Student: The target is a ShKT domain-containing protein from unclassified Deltaproteobacteria, possibly just one domain of it: MLLGGSQKSAEQVVVSERSKIHGIAQSLGLSDGTAAMVSGATRHSCLETCQLKDDLCRSSDTICDIAKQHHDAEFSDTCLWASTLCTEAKDSCRRCEP

The starting binder is a nanobody: QVQLQESGGGLVQAGGSLRLTCALSERISGRYRLGWFRQPPGKEREFVASLHSDVDITHYTDSVKGRFTISRDNAENTLYLQMNSLKTEDTAVYYCAAAVVRPGRPAGEWDYWGQGTQVTVSS

Predicted structure:
């Protein structure tokens, strides 16, 4: 159970979840428009791709829940950024399926 | 490359309502935050409201909370500002704006701006 109750706790959770999303997106070769995001892509099986999508989208949901609770502009930007990558990860998993 | 065009401004009596519309280019997607700003006579442009559309998060400046509503038509590339209970202090040129979201970008930076539409609230 993840609770971003205080502003300080919320910031710590958002930073951690953003880092997870960044690593997964980089591994999957997803892009938010930066070259650094793409440079770390590795090969994955279809099962791995879809499991990574689940992990990324779970982190995105956590960030967006926090953004809605705290009404912070930076959290809101991070939420939208994460949500966009979750959509891209879903597309990657979908393309992988027969 | 993103084009924004406001409409719906005009003259309205205090206590009245007005709905502003911002037409967005079809290339603007869910990765953009959208917003409304206003410039009162003789003052600097100020933030009114923002929408992170695909995640349904809104922000409002305190002076408009409960009176103004920012929204977007999911089927259209159109942003709205519904203004109710208008006051003479709401008189301003209103601008819509958009920005791409990404890590490390200051939340106050906005990329694209409309031309503005005049709203005048008479007593």
């Amino acid at each position: 159970m993840l609770l971003g109750g205080s502003q300080k706790s919320a910031e710590q959770v958002v930073v951690s979840e953003r880092s997870k999303i960044h690593g997964i997106a980089q591994s999957l070769g997803l892009s938010d428009g930066t070259a650094a995001m793409v440079s770390g892509a590795t090969r994955h099986s279809c099962l791995e791709t879809c499991q990574l999508k689940d992990d990324l989208c779970r982190s995105s949901d956590t960030i967006c829940d926090i953004a809605k609770q705290h009404h912070d502009a930076e959290f809101s930007d991070t939420c939208l950024w994460a949500s966009t990558l979750c959509t891209e990860a879903k597309d990657s998993c979908r393309r992988c399926e027969p | 490359q993103v084009q924004l065009q406001e409409s719906g401004g005009g003259l309205v009596q205090a206590g009245g309502s007005l709905r502003l519309t911002c037409a967005l280019s079809e290339r603007i997607s869910g990765r953009y935050r959208l917003g409304w700003f206003r410039q009162p006579p003789g003052k600097e442009r100020e933030f009114v409201a923002s929408l992170h559309s695909d995640v349904d998060i809104t922000h409002y400046t305190d002076s408009v909370k409960g009176r103004f509503t920012i929204s977007r038509d999911n089927a259209e590339n159109t942003l709205y500002l519904q203004m109710n209970s208008l006051k003479t202090e709401d008189t301003a040129v209103y601008y819509c704006a958009a920005a791409v979201v990404r890590p490390g970008r200051p939340a106050g930076e906005w990329d694209y701006w409309g031309q503005g539409t005049q709203v005048t609230v008479s007593s």

How does it sit?

Tutor: The structures and binding effects here all come from computation, not experiment. Numbering runs sequentially along each chain. The nanobody lies mainly against a helical stretch of the target. Its Arg33, in CDR1, forms a salt bridge with target Asp77, to which its His52, in CDR2, also hydrogen-bonds. CDR2's Val55, Ile57 and His59 cover a patch including target Lys68, His71, Ser76, Cys79 and Leu80. In CDR3, Val101 rests on target Asp77, Leu80 and Trp81, Pro103 on that same tryptophan, and Ala107 on target Ala73. Each trial is compared with the reference, the best design so far.

Student: What does Asp54Glu/Val55Ile do in CDR2?

Tutor: It is predicted to impair binding severely. Binder Val55 sits against target Cys79 and Leu80, while Asp54 only grazes that leucine. The variant has no reliable pose, so crowding by the larger side chains is only a guess.

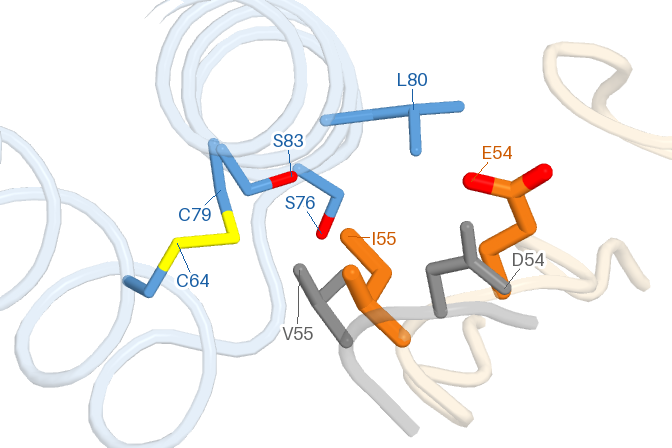
Val55Ile and Asp54Glu, with old side chains gray, new ones orange, and target residues, including Cys79 and Leu80, blue. These views use one predicted model apiece and draw its polar contacts as dashes; some don't hold up in repeat predictions, and the text doesn't count them.

Student: And Gly30Asn/Pro103Tyr, in CDR1 and CDR3?

Tutor: This pair is predicted to improve binding and becomes the reference. Where proline met only target Trp81, tyrosine also reaches target Arg18 and His22 and makes a backbone hydrogen bond with Asp32. Binder Asn30 turns a glancing contact with target Thr84 into packing and a backbone hydrogen bond. Elsewhere, CDR3 picks up target Thr34 and Glu74. The wider footprint probably helps, though the credit cannot be divided.

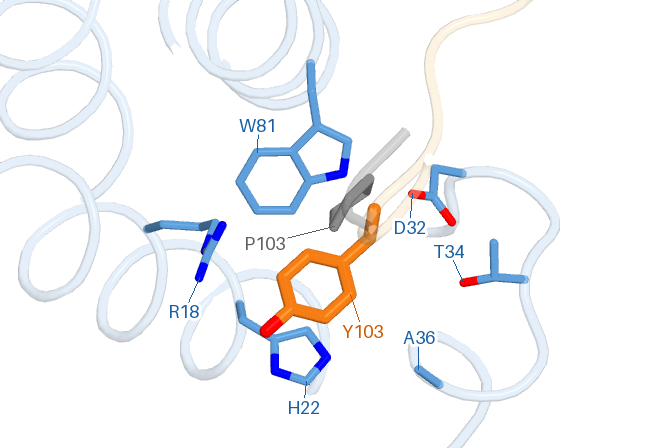
Pro103Tyr with target Arg18, His22, Asp32 and Trp81.

Student: How does Asp54Met/Arg102Tyr fare?

Tutor: It is predicted to destabilize the complex greatly. Methionine reaches target Ser83 and Thr84, and tyrosine keeps arginine's contact with target Thr34 while adding Asp32, though binder Ala107 stops packing against target Glu74. These contacts hardly explain so large a setback. Removing a positive charge near an aspartate may contribute.

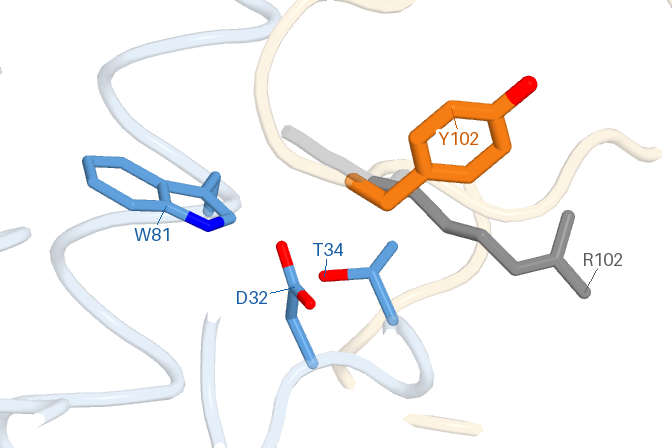
Arg102Tyr beside target Asp32, Thr34 and Trp81.

Student: What about Asp54Gly/Val101Lys?

Tutor: That is predicted to impair binding sharply, and no dependable pose emerges. Binder Val101 lies against target Leu80 and Trp81, where burying a charge could be costly even with Asp77 nearby. The glycine might also loosen CDR2.

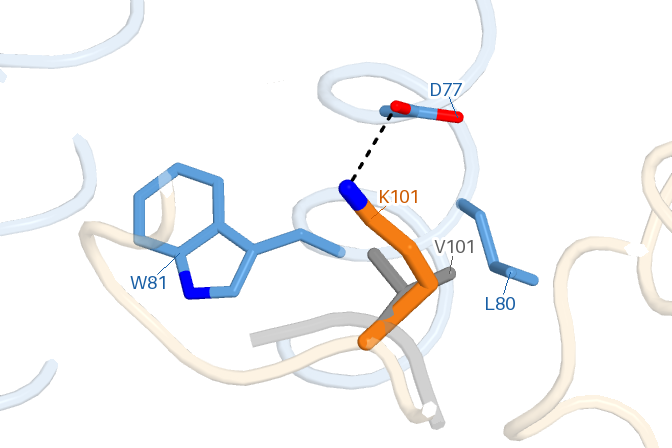
Val101Lys with target Asp77, Leu80 and Trp81.

Student: And Val101Tyr/Tyr103Gly?

Tutor: It is predicted to destabilize the complex severely, leaving the binder's placement uncertain. Both original residues touch target Trp81. Plausibly, tyrosine is too bulky for valine's spot while glycine gives up the ring's broad contacts, but the effects cannot be separated.

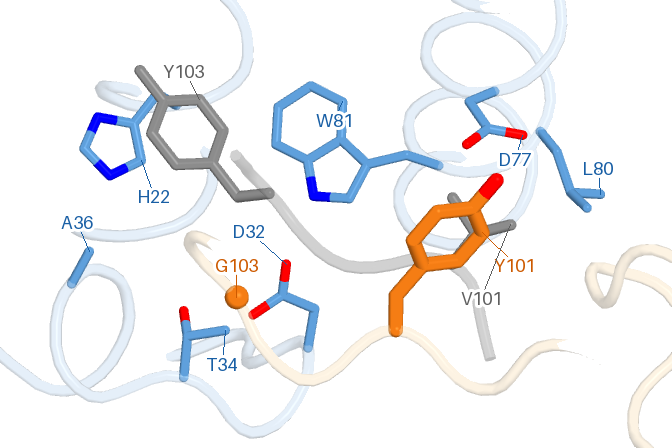
Val101Tyr and Tyr103Gly laid onto the reference pose, with target His22, Leu80 and Trp81.

Student: What does Asn30Tyr do alone?

Tutor: It is predicted to impair binding. Tyrosine still leans on target Thr84, but the backbone hydrogen bond disappears. That suggests a small polar residue suits this part of CDR1 better than a large ring.

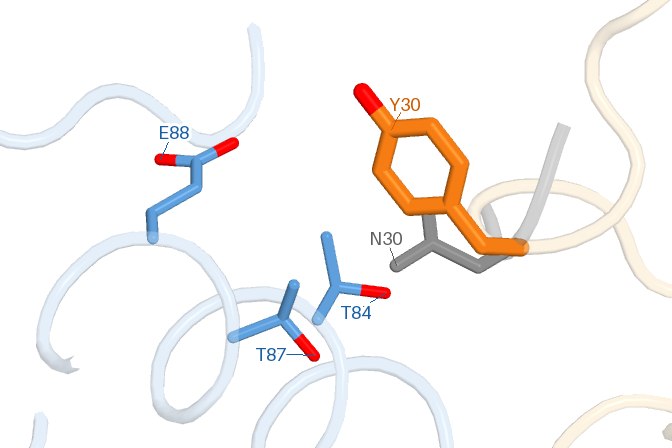
Asn30Tyr near target Thr84, Thr87 and Glu88.

Student: How about Arg31Tyr/His52Lys?

Tutor: This trial is predicted to impair binding greatly. In the reference, binder Arg31 forms a salt bridge with target Glu88, touches Asp32 and hydrogen-bonds to the backbone of Ser31. Binder His52 bonds to target Asp77. Both sets of polar contacts may suffer, but there is no trustworthy pose to show it.

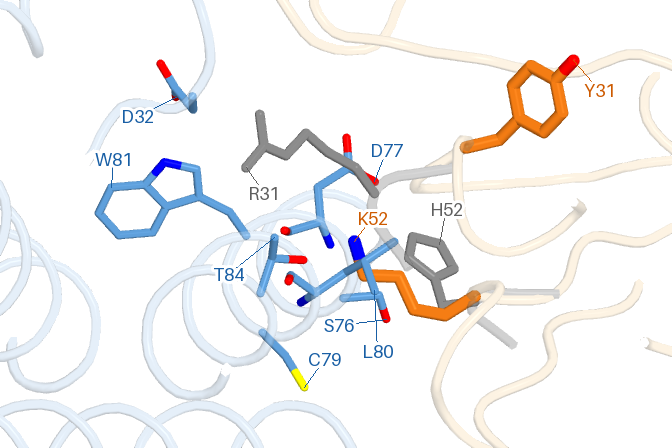
His52Lys and Arg31Tyr overlaid on the reference pose, with target Asp32, Asp77 and Leu80.

Student: What happens with Tyr103Phe?

Tutor: It is predicted to leave binding about the same, so the reference keeps tyrosine. Phenylalanine lacks the hydroxyl and loses the backbone hydrogen bond with target Asp32, yet still lies against target Arg18, His22 and Trp81. The ring's packing seems to matter more than that bond.

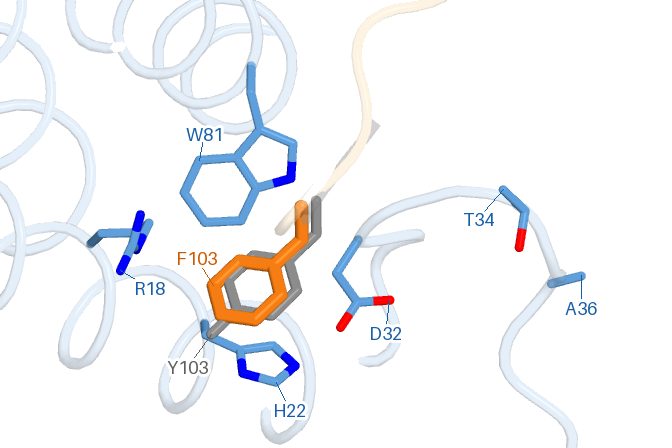
Tyr103Phe among target Arg18, His22, Asp32 and Trp81.

Student: And Arg31Tyr/Arg105Ser?

Tutor: The pair is predicted to destabilize the complex greatly, and the variant cannot be placed with confidence. Binder Arg105 only skims target Glu74 and Asp77, whereas binder Arg31 holds the salt bridge with target Glu88. Removing two positive charges near acidic residues is a plausible cause.

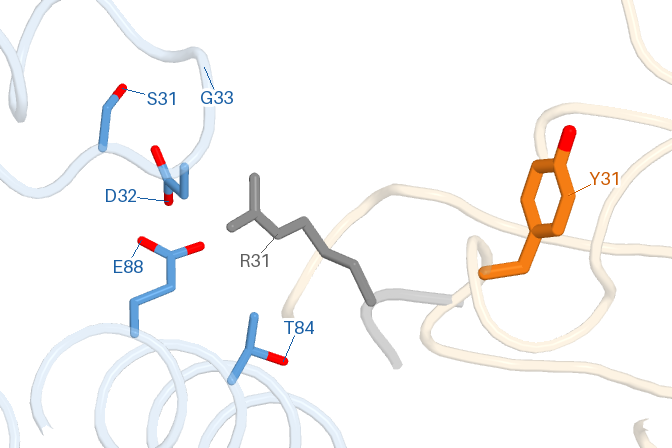
Arg31Tyr superimposed on the reference pose, near target Ser31, Asp32 and Glu88.

Student: What does Ile57Ala do in CDR2?

Tutor: It is predicted to impair binding severely. Isoleucine spans target Ala67, Lys68, Ser76 and Cys79, while alanine scarcely reaches the serine. Binder His52 and His59 gain some packing, but it apparently cannot replace the hydrophobic bulk filling this patch.

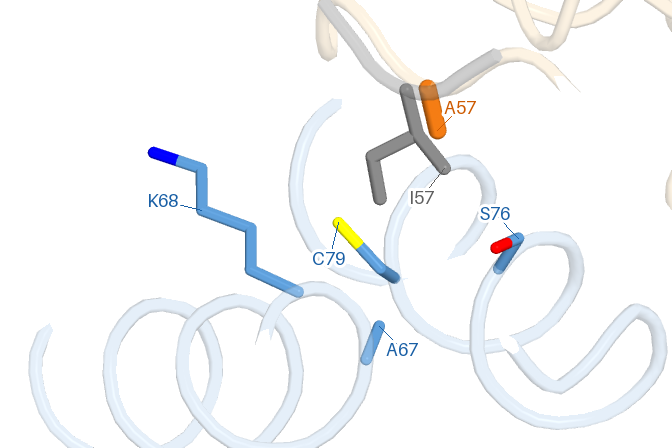
Ile57Ala with target Ala67, Lys68, Ser76 and Cys79.

Student: How does Tyr32Lys/Tyr103Met turn out?

Tutor: It is predicted to destabilize the complex by a wide margin. Methionine keeps target His22 and Trp81 but misses Arg18, and binder position 32 only brushes target Leu80 either way. Binder Arg31 also loses its bond to target Ser31, and binder Arg33 its packing on target Asp77. A flexible chain may replace the ring poorly, or lysine may unsettle CDR1.

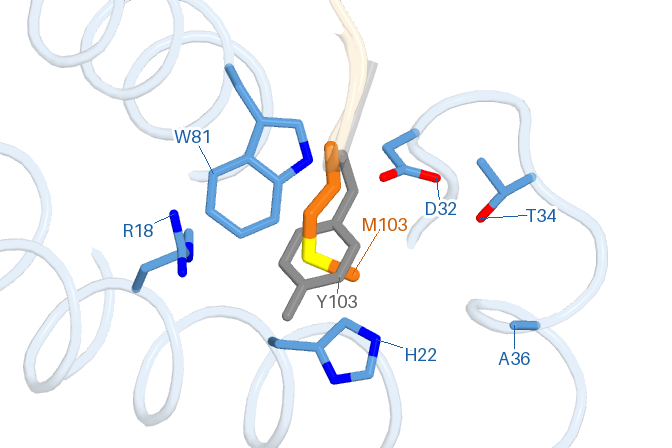
Tyr103Met beside target Arg18, His22 and Trp81.

Student: And Ala107Val, in CDR3?

Tutor: That change is predicted to impair binding. Valine keeps alanine's contacts with target Ala73 and Glu74 and adds Asp77, but the backbone hydrogen bond to Glu74 goes. The branched side chain may hold the loop too far from the helix.

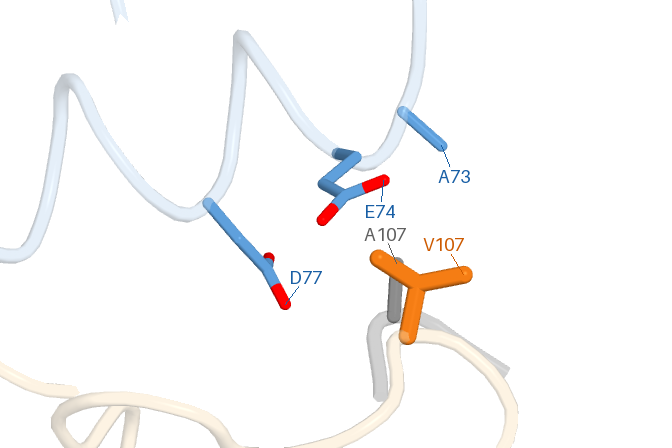
Ala107Val with target Ala73, Glu74 and Asp77.

Student: What about Ser53Glu/His59Leu, both in CDR2?

Tutor: Together they are predicted to stabilize the complex, and both enter the reference. Leucine stays on target His71 and trades Asp72 and a hydrogen bond with Ser76 for packing on Ala73. Binder position 53 has no lasting contact before or after. Elsewhere, binder Arg31 replaces Asn30 in packing on target Thr84, and binder Tyr103 reaches target Ala36. A better nonpolar fit for leucine is plausible, but glutamate could act indirectly.

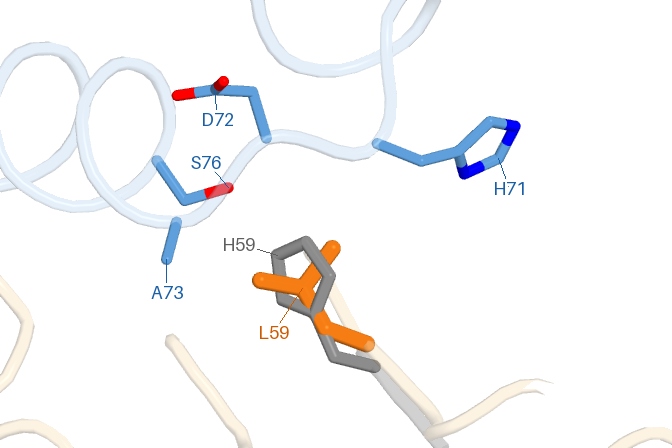
His59Leu near target His71, Asp72, Ala73 and Ser76.

Student: What comes of Arg102Lys/Tyr103His?

Tutor: It is predicted to impair binding. Lysine loses arginine's packing on target Thr34. Histidine retains target Arg18, His22 and Trp81, but not Ala36, Met37 or the bond with Asp32. Both replacements are smaller, so reduced reach may be responsible.

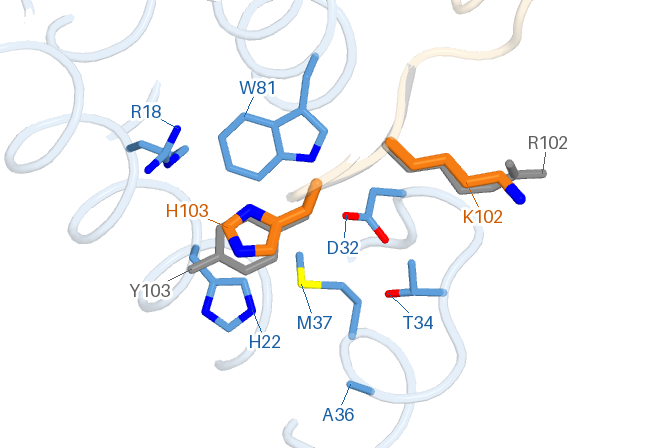
Tyr103His and Arg102Lys with target His22, Thr34, Met37 and Trp81.

Student: And Arg31Gly?

Tutor: This is predicted to destabilize the complex. Glycine gives up the salt bridge with target Glu88 and the packing on Asp32 and Thr84. Binder Arg102 and Tyr103 lose contacts too, so the CDR1 arginine may also help position CDR3.

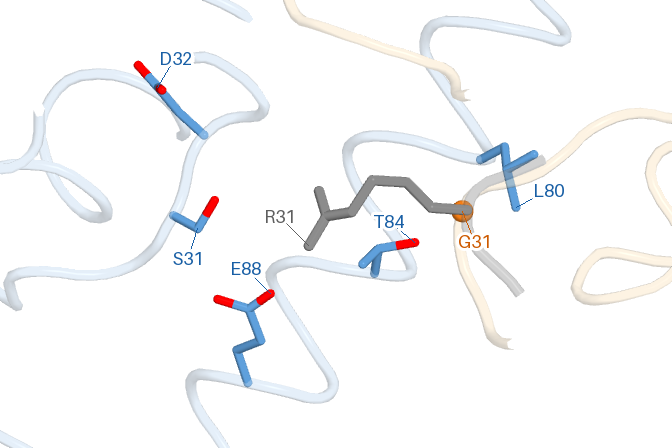
Arg31Gly beside target Asp32, Thr84 and Glu88.

Student: How does Leu59Arg/Val101Ile fare?

Tutor: It is predicted to impair binding greatly. Arginine still touches target Ala73 and swaps packing on His71 for a bond to its backbone. Isoleucine meets the same residues as valine, while binder Tyr103 loses target Ala36 and Met37. Extra bulk might shift CDR3, or arginine might suit leucine's site poorly; the contacts don't settle it.

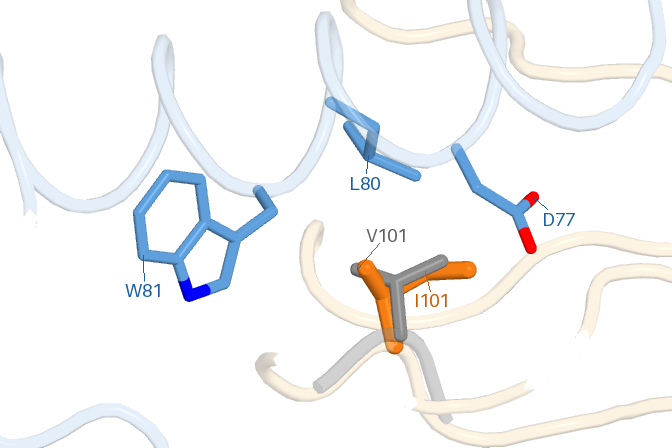
Val101Ile against target Asp77, Leu80 and Trp81.

Student: What does His52Tyr do?

Tutor: It is predicted to improve binding and is carried forward. Tyrosine preserves histidine's packing on target Ser76 and Leu80 and its hydrogen bond to Asp77, and now packs against that aspartate too, as does binder Ala107. Although binder Tyr103 loses target Ala36, the larger ring seems to fill the central site better while keeping the polar link.

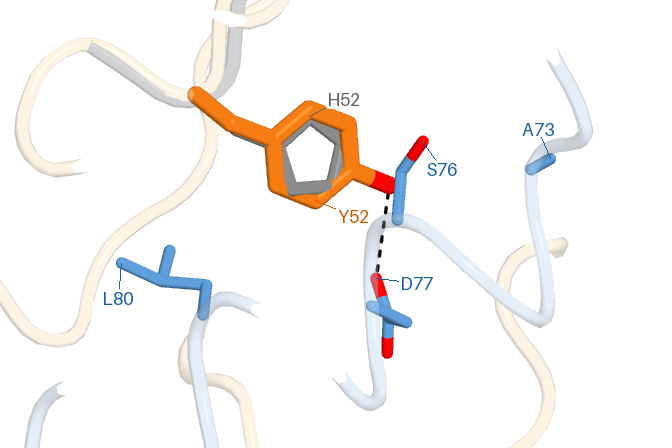
His52Tyr with target Ser76, Asp77 and Leu80.

Student: And Arg31Lys/Tyr32Lys?

Tutor: That pair is predicted to destabilize the complex. Binder Lys31 keeps target Thr84 but loses arginine's packing and backbone bond with target Asp32. Binder position 32 still only grazes target Leu80. Charge alone may not substitute for arginine's broad, hydrogen-bonding tip, though the lost tyrosine could also matter.

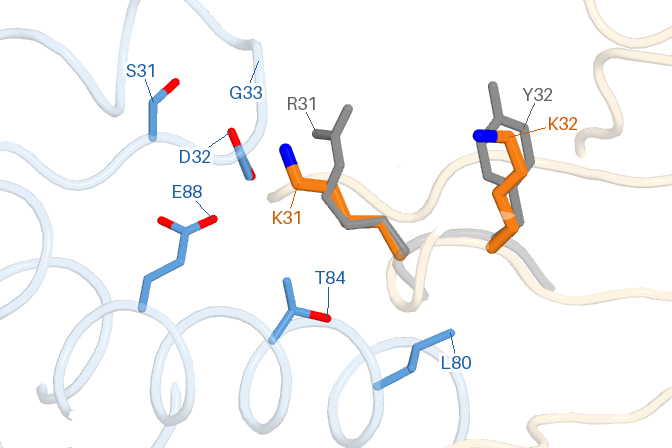
Arg31Lys and Tyr32Lys near target Asp32, Leu80 and Thr84.

Student: Which design is best overall?

Tutor: The one carrying Gly30Asn/His52Tyr/Ser53Glu/His59Leu/Pro103Tyr. Its interface is confidently modelled, and these changes are predicted to improve binding greatly over the start: QVQLQESGGGLVQAGGSLRLTCALSERISNRYRLGWFRQPPGKEREFVASLYEDVDITLYTDSVKGRFTISRDNAENTLYLQMNSLKTEDTAVYYCAAAVVRYGRPAGEWDYWGQGTQVTVSS

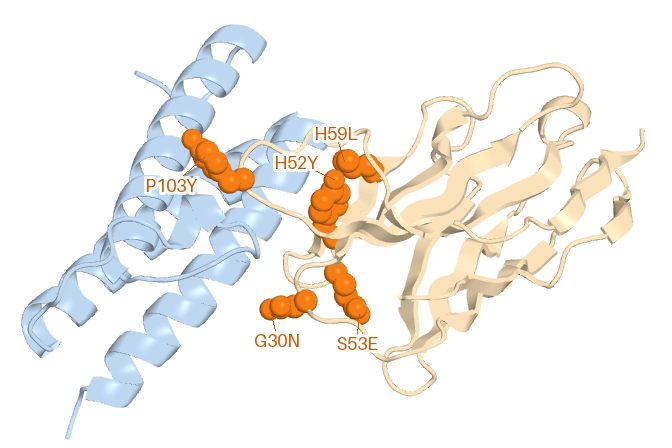
The final complex, with the target pale blue, the binder pale orange and side chains that differ from the start as orange spheres.

Student: So what does this target want from a binder?

Tutor: The predictions favor close coverage of the target helix bearing Ser76, Asp77, Leu80 and Trp81. On the binder, that means Arg33 and Tyr52 as polar partners for the aspartate, surrounded by nonpolar Val55, Ile57, Leu59 and Val101. Among those nonpolar residues, only Ile57 is tested alone. They also favor a tyrosine or phenylalanine ring at binder position 103, against target Arg18, His22 and Trp81, and arginine at binder position 31, near target Asp32. At binder positions 30 and 107, asparagine and alanine fare better than the bulkier replacements tried.

The predictions argue against shrinking binder Ile57 or stripping Arg31 of its side chain. Less certainly, because the evidence comes from paired changes, they also discourage replacing binder Arg102 or adding charge or bulk at position 101. Extra contacts alone do not guarantee better predicted binding.